# Refining a minibinder against a Brevibacillus PepSY domain

An aspartate, flanked by two more, sits just past the end of a strand in the target, a PepSY domain-containing protein from Brevibacillus. Beside this acidic loop runs a stretch of hydrophobic side chains. The starting design is a 90-residue minibinder that meets the site with a strand and a helix.

Target sequence: MNRPVYLEIDDDIPADVLKTVRISQEVARKLALGVQPGTIREMELETGRGTLYYKFEIKTTNRKVDVYVDAMTGEAWRENDPERMKQKVKISLEEAKKIALNQVKGTIVKAKLDEDDGQYLYEVEMRTDQWREVEFEISATTGDVLDVDWDD

Starting binder: GKRRRRLVLGFGTPEDMLEAFELALEVLEKLEAKAKEAKEKGDKEAYERARLLAAYLKEQAEVAAKHNPLNEEAERVYREAIERFEKFLQ

The two are predicted to dock like this:
Amino acid sequence: MNRPVYLEIDDDIPADVLKTVRISQEVARKLALGVQPGTIREMELETGRGTLYYKFEIKTTNRKVDVYVDAMTGEAWRENDPERMKQKVKISLEEAKKIALNQVKGTIVKAKLDEDDGQYLYEVEMRTDQWREVEFEISATTGDVLDVDWDD
Amino acid sequence: GKRRRRLVLGFGTPEDMLEAFELALEVLEKLEAKAKEAKEKGDKEAYERARLLAAYLKEQAEVAAKHNPLNEEAERVYREAIERFEKFLQ
Repeated sequence: MNRPVYLEIDDDIPADVLKTVRISQEVARKLALGVQPGTIREMELETGRGTLYYKFEIKTTNRKVDVYVDAMTGEAWRENDPERMKQKVKISLEEAKKIALNQVKGTIVKAKLDEDDGQYLYEVEMRTDQWREVEFEISATTGDVLDVDWDD
Repeated sequence: GKRRRRLVLGFGTPEDMLEAFELALEVLEKLEAKAKEAKEKGDKEAYERARLLAAYLKEQAEVAAKHNPLNEEAERVYREAIERFEKFLQ
């Protein structure tokens, strides 16, 4: 039998995000072990970019594997899973650049695909015609602009 | 905001479940204190968060009790915990 582990819960999860929980810790644990058999060493309830998820650290024979479970939908996946990336990335790098250029006029300085807590996004850095710098985070799944960070 | 709360969600022996329910009561006591402080300060966000966390923890305890064996002592502490959560959440 597995020994119990502590569920760590961030104490600053916004209330409107916390309301979205639908999946119990027990169900999430079972889903995570279905994706990656092993011994759970840590489990957390966390938020990022408005998403509420469980994060499990699961020990296998020779390594530790992080597994995520969406607390609203029950979708479960391993971090750095190429098949999930293929399924979730719908927007190309060039489309992300166009979306950023539609927000402000300027020059693309850098653009890359990133994975942050199981979410795929493009980080697009621009320099505007007025010499200001801005960074966009754009969902690689939807094309939505998730964040705009001006660097003055 | 950087501190994490712990809840031991038992999936083992009845002794593990007893410890889990005792920790749930300890966490509830802290949430009660945070809710009182938030109310005194008019911090609506912190107040609602404390109550949502309590509701979440109550549900986790209920699920854990349903899926794990309880001895007489764990059952008693479980019932006390649920009663306390319900009083706080009413």

All structures and effects here are computed, with each outcome resting on a model's assessment of the interface and none on measurement.

At the outset, the binder's arginine-rich first strand pairs with the target strand leading to that central aspartate, Asp11. The binder's second helix lays Leu52, Leu53 and Tyr56 over the hydrophobic stretch. Each variant is made from, and compared with, the best design so far, called the template.

## 1. Positions 3, 52 and 56

This variant has leucine in place of Arg3, phenylalanine in place of Leu52 and lysine in place of Tyr56. It is a far poorer predicted binder and is set aside.

In the template, Arg3 pairs its backbone with target Asp11, and Leu52 rests against target Ala15, Leu18 and Lys19. Tyr56 covers target Leu7, Ile9, Val21 and Leu45 and hydrogen-bonds to target Tyr54. The variant has no reliable bound pose. Putting a charge among hydrophobic side chains is a plausible cause, though the three replacements cannot be separated.

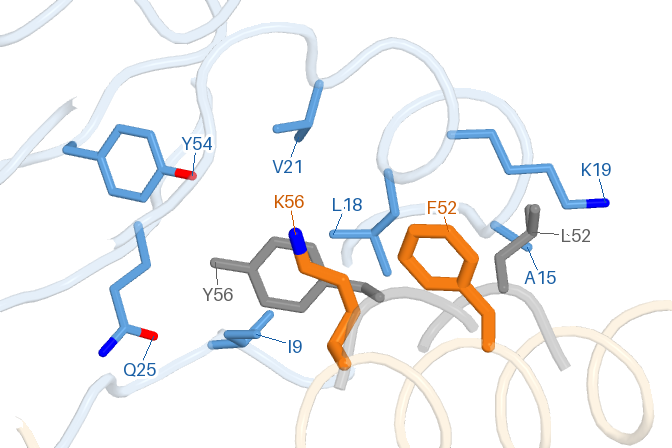
Lysine in place of Tyr56 and phenylalanine in place of Leu52 near target Ile9, Leu18 and Tyr54, with old side chains gray, new ones orange and target residues blue. Here and below, any dashes link polar atoms that lie close in one sampled model; the text follows the consensus of the predictions, so the two can differ.

## 2. Position 4

Leucine in place of Arg4, in the binder's strand, is predicted to improve binding, and the variant becomes the template.

Arg4 forms salt bridges with target Asp10 and Glu44, whereas Leu4 lies against target Asp11 and pairs its backbone with target Ile9. The pairing slips by one residue: Lys2 takes over Asp11 from Arg3, Leu4 takes over Ile9 from Arg5, and Arg6 takes over target Leu7 from the binder's Leu7. Arg3 now supplies a salt bridge to Asp10. The gain probably reflects this new register more than the leucine's own contacts.

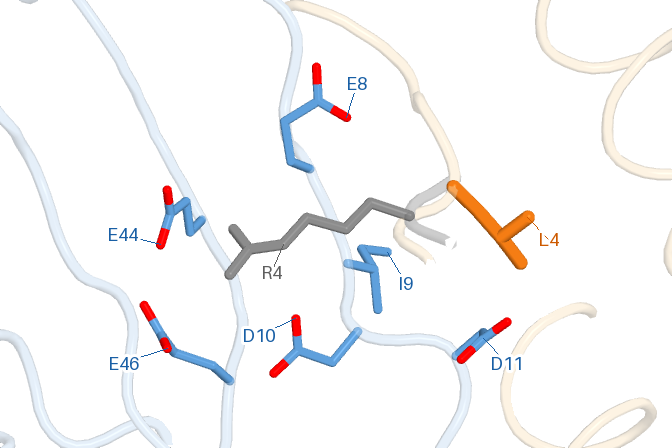
Leucine in place of Arg4, beside target Ile9, Asp10, Asp11 and Glu44.

## 3. Positions 11, 53 and 67

With tyrosine in place of Phe11, alanine in place of Leu53 and tyrosine in place of His67, the design ranks far worse. The template stands.

Phe11, in a loop, only grazes target Asn2 and Arg3, while His67 lies against target Glu26. Leu53 meets target Ile9 and Leu18, which alanine would struggle to reach. Lost hydrophobic packing may be to blame, but the model finds no dependable pose in which to check.

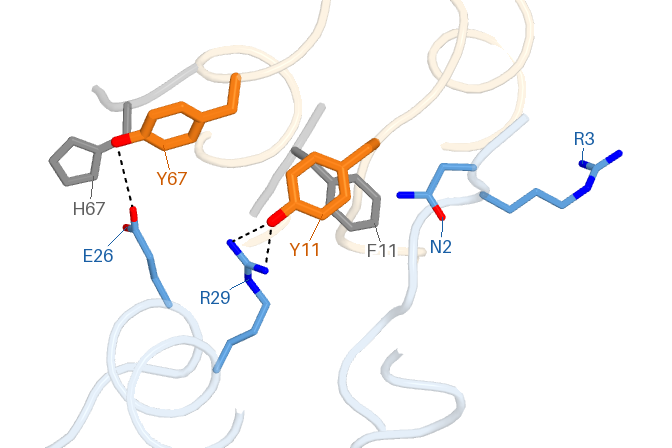
Tyrosines in place of Phe11 and His67, with target Asn2, Arg3, Glu26 and Arg29.

## 4. Positions 8, 56 and 63

Next come phenylalanine in place of Val8, leucine in place of Tyr56 and aspartate in place of Val63. Together they are predicted to impair binding, so none is kept.

Phe8 touches target Pro4 and Tyr6, as valine does. Leu56 makes a backbone hydrogen bond to target Gln25, but of the tyrosine's partners it retains only Ile9. Asp63 brings a negative charge close to target Glu26. Reduced hydrophobic coverage and charge repulsion could both contribute.

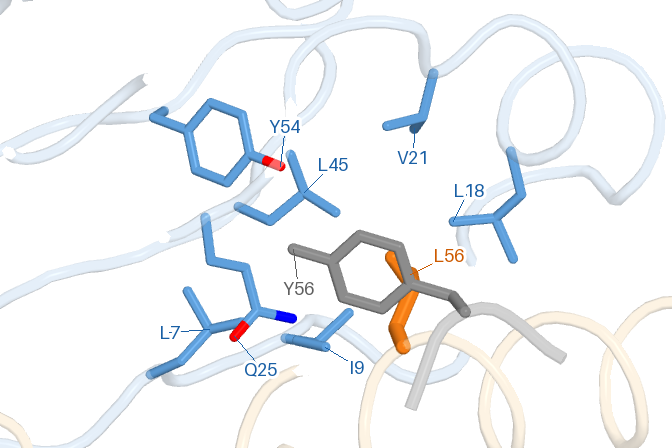
Leucine in place of Tyr56, among target Leu7, Ile9, Val21, Leu45 and Tyr54.

## 5. Positions 5, 6 and 11

Tyrosine in place of Arg5, glutamine in place of Arg6 and aspartate in place of Phe11 give a poorer predicted binder, which is dropped.

Tyr5 lies against target Ile9, giving up the arginine's salt bridge to target Glu8. Gln6 touches target Tyr6 but lacks the backbone pairing with target Leu7, and the binder's new aspartate finds no steady partner. Lys2 also loses its bonds to target Asp11, suggesting that the strand pairing as a whole is disturbed.

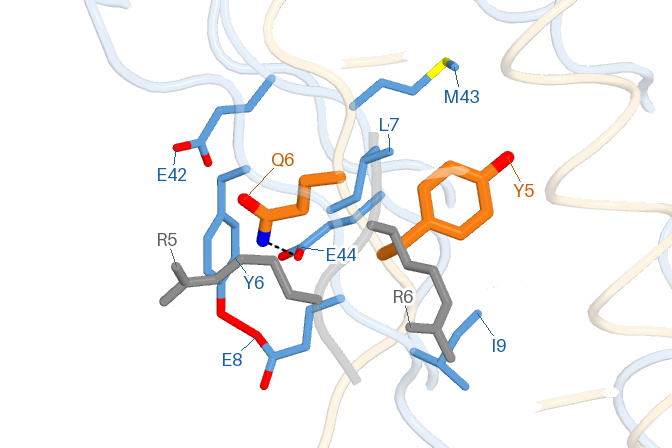
Glutamine in place of Arg6 and tyrosine in place of Arg5 near target Tyr6, Leu7, Glu8 and Ile9, with the old binder laid onto the new pose.

## 6. Position 2

Glutamate in place of Lys2, just before the binder's strand, ranks far worse and is not adopted.

Both residues make the same backbone hydrogen bonds with target Asp11, but glutamate puts a like charge beside it. Repulsion may matter in this template, although the otherwise unchanged contacts do little to explain so large a drop.

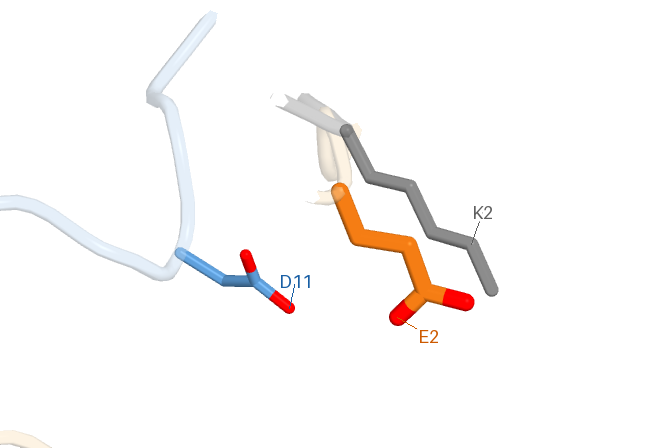
Glutamate in place of Lys2, next to target Asp11.

## 7. Position 6

Phenylalanine in place of Arg6 makes a better predicted binder, and it is carried forward alongside Leu4.

Arg6 pairs with the backbone of target Leu7 and lies against Leu7 and Ile9. An aromatic ring should suit those neighbors better than a charged group. Yet Phe6 only brushes target Tyr6 and Leu7 in this model, so the contacts do not account for the gain.

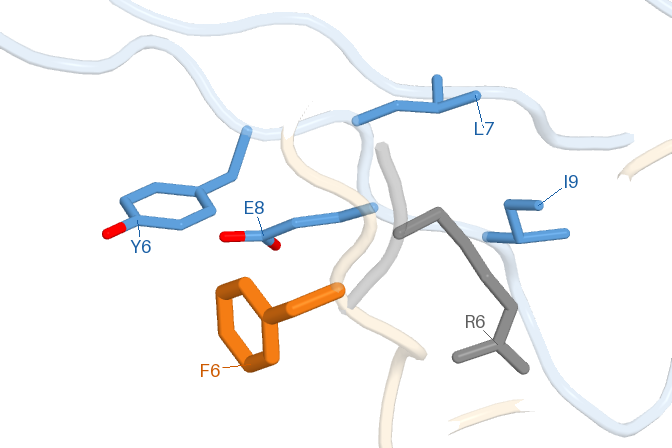
Phenylalanine in place of Arg6, along target Tyr6, Leu7, Glu8 and Ile9.

## 8. Positions 4, 19 and 49

This variant combines histidine in place of Leu4, tyrosine in place of Glu19 and valine in place of Arg49. It ranks worse, leaving the template unchanged.

Leu4 and Glu19 make only light contact in the current template. His4 pairs with target Ile9, and Tyr19, in the first helix, reaches target Tyr6. In the second helix, however, Arg49 hydrogen-bonds to the backbone of target Asp11 and lies along Asp12 and Ile13, while valine touches only Ala15. That loss may outweigh the added contacts.

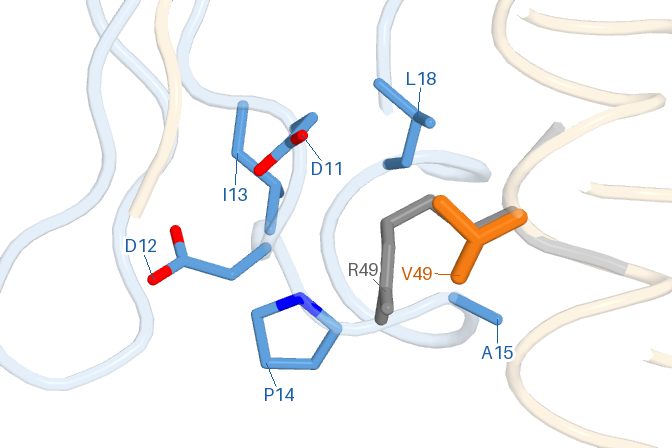
Valine in place of Arg49, near target Asp11, Asp12, Ile13 and Ala15.

## 9. Position 3

Tyrosine in place of Arg3 leaves predicted binding about the same, and the template is retained.

Arg3 now makes little contact with target Ile9 and Asp11, whereas the tyrosine lies across target Glu8, Ile9 and Asp10. Extra contact does not necessarily raise a design's rank.

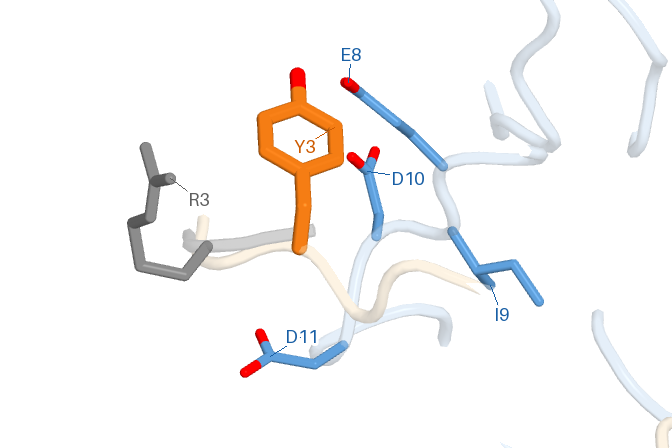
Tyrosine in place of Arg3, beside target Glu8, Ile9, Asp10 and Asp11.

## 10. Position 2

Glutamate in place of Lys2 returns, now on the template containing Phe6. It ranks about level and is not kept.

Here Lys2 scarcely reaches target Asp11, while Glu2 makes backbone hydrogen bonds to it despite the like charge. Binder Arg5, Leu9 and Arg49 gain contact with target Glu8, Val5 and Leu18, respectively. These gains may offset any repulsion. The contrast with variant 6 shows that a replacement's effect depends on its template.

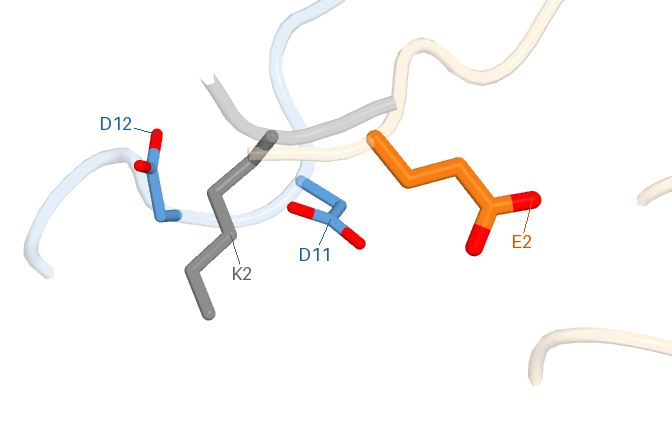
Glutamate in place of Lys2, near target Asp11 and Asp12.

## 11. Position 49

With histidine in place of Arg49, the design is a much poorer predicted binder, so arginine stays.

Histidine still hydrogen-bonds to the backbone of target Asp11 and adds a bond to that of Ile13, but it no longer lies along Asp12 and Ile13. It is shorter than arginine and mostly uncharged at neutral pH. This acidic loop appears to favor a long, positive side chain here, which also fits the valine in variant 8.

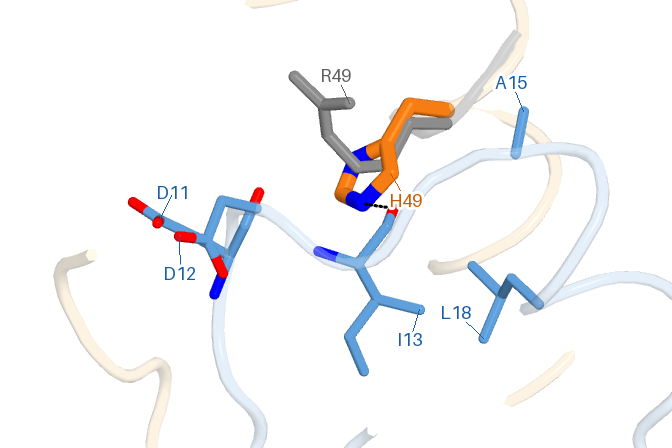
Histidine in place of Arg49, against target Asp11, Asp12 and Ile13.

## 12. Positions 2, 3 and 7

Glutamate in place of Lys2 and tyrosine in place of Arg3 are joined by proline in place of Leu7. The combination is predicted to improve binding and becomes the template.

All three old residues touch the target only lightly. Glu2 pairs with the backbone of target Asp11, Tyr3 lies against target Ile9 and Asp10, and the backbone of Pro7 hydrogen-bonds to target Gln25. In the following loop, Val8 gains contact with target Pro4, and Leu9 and Gly10 gain backbone hydrogen bonds to target Gln25 and Arg29, respectively.

Proline restricts the backbone and may help shape this loop. The other two replacements are neutral singly, but proline is never tested alone, so the gain belongs to the combination.

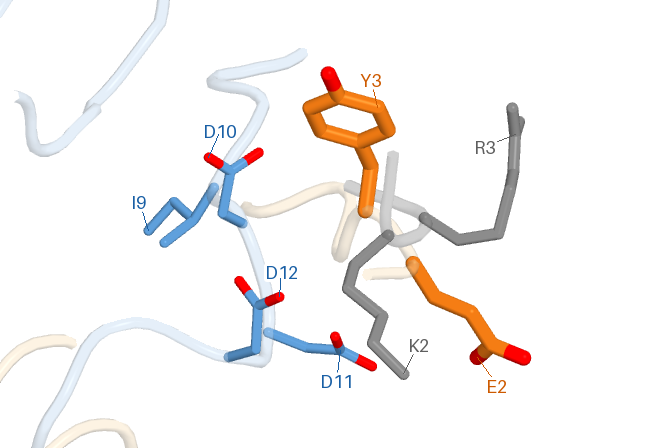
Tyrosine in place of Arg3 and glutamate in place of Lys2, along target Ile9, Asp10, Asp11 and Asp12.

## 13. Position 67

Tyrosine in place of His67, in the second helix, makes no real difference to predicted binding and is not taken up.

Histidine rests against target Glu26, which tyrosine only skims. This contact seems to contribute little, hinting that the failure of variant 3 involves its other replacements, though that template differs.

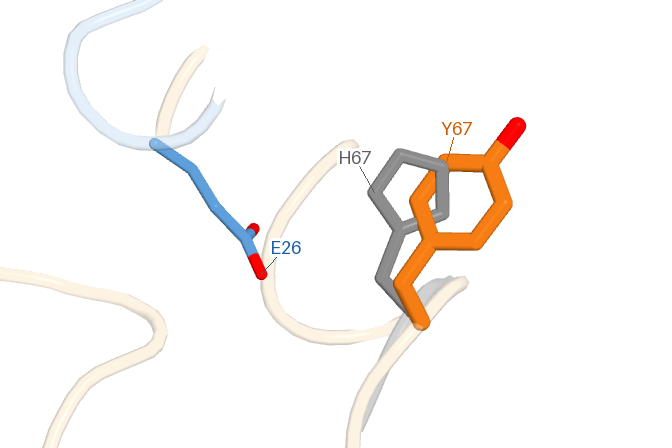
Tyrosine in place of His67, near target Glu26.

## 14. Position 2

Aspartate in place of Glu2 ranks about the same, and glutamate remains.

The shorter acid keeps both the backbone pairing and the like charge at target Asp11. Binder Phe11 gains a backbone hydrogen bond to target Arg3, while Arg49 loses its bond to target Ile13. A contact made through the backbone may simply be indifferent to this change in length.

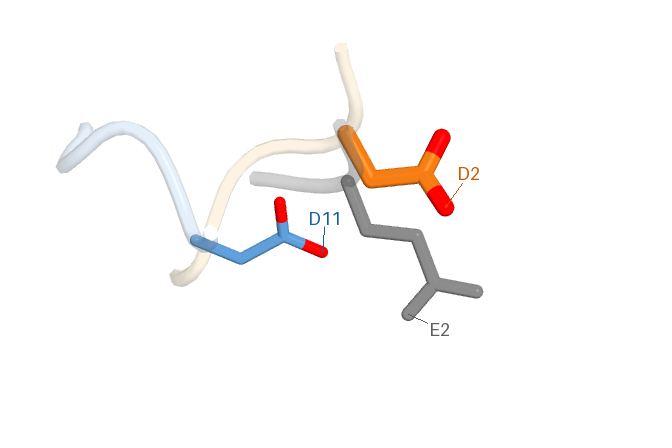
Aspartate in place of Glu2, next to target Asp11.

## 15. Position 8

Asparagine in place of Val8 is predicted to impair binding, so the template holds.

Val8 nestles among target Pro4, Val5, Tyr6 and Met43 and pairs with the backbone of Val5. Asparagine keeps only Met43. Gly10 also loses its bond to target Arg29, and Phe11 its contact with target Arg3 and Pro4. A polar amide probably fits this largely nonpolar spot poorly, loosening the surrounding loop.

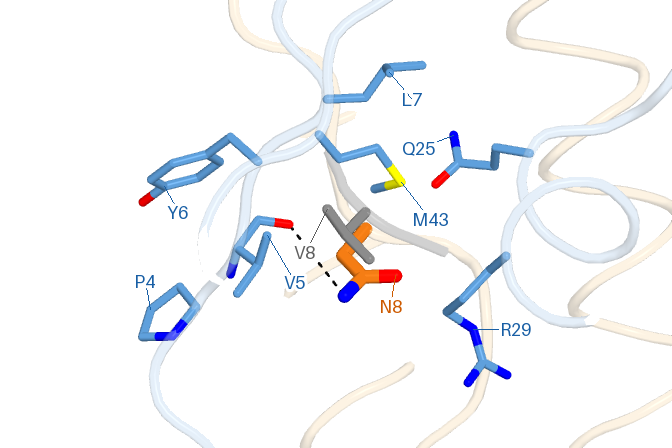
Asparagine in place of Val8, among target Pro4, Val5, Tyr6 and Met43.

## The resulting design

The best design is variant 12, which carries Glu2, Tyr3, Leu4, Phe6 and Pro7. It ranks far better than the start, and its predicted interface is confident.

Final binder: GEYLRFPVLGFGTPEDMLEAFELALEVLEKLEAKAKEAKEKGDKEAYERARLLAAYLKEQAEVAAKHNPLNEEAERVYREAIERFEKFLQ

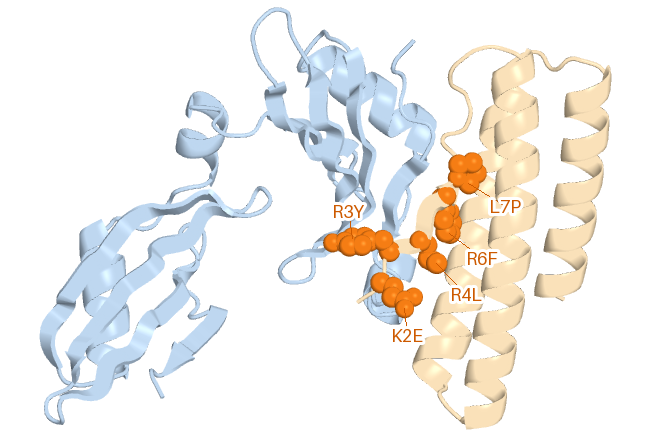
The whole final complex, with the target pale blue, the binder pale orange and side chains that differ from the start as orange spheres.

## What this target wants from a binder

The predictions favor a strand that pairs binder positions 2, 4 and 6 with the backbones of target Asp11, Ile9 and Leu7. Despite the acidic surroundings, leucine at 4 and phenylalanine at 6 rank above arginine, while Arg5 keeps a salt bridge to target Glu8. Positions 2 and 3 are more flexible, although an acid at 2 is tolerated only in the templates containing Phe6. Beyond the strand, the favored design has proline at 7 and a compact hydrophobic valine at 8, with nearby backbone bonds to target Gln25 and Arg29.

On the helix, the predictions favor arginine at 49 against the acidic loop. They also favor keeping Leu52 and Leu53 over target Leu18, and Tyr56 across target Leu7, Ile9, Val21 and Leu45, though these three are changed only in combinations.

The clearest replacements to avoid are histidine at 49 and asparagine at 8. With less certainty, the predictions also argue against shrinking or charging the helix's hydrophobic residues, including an acid at 63 beside target Glu26.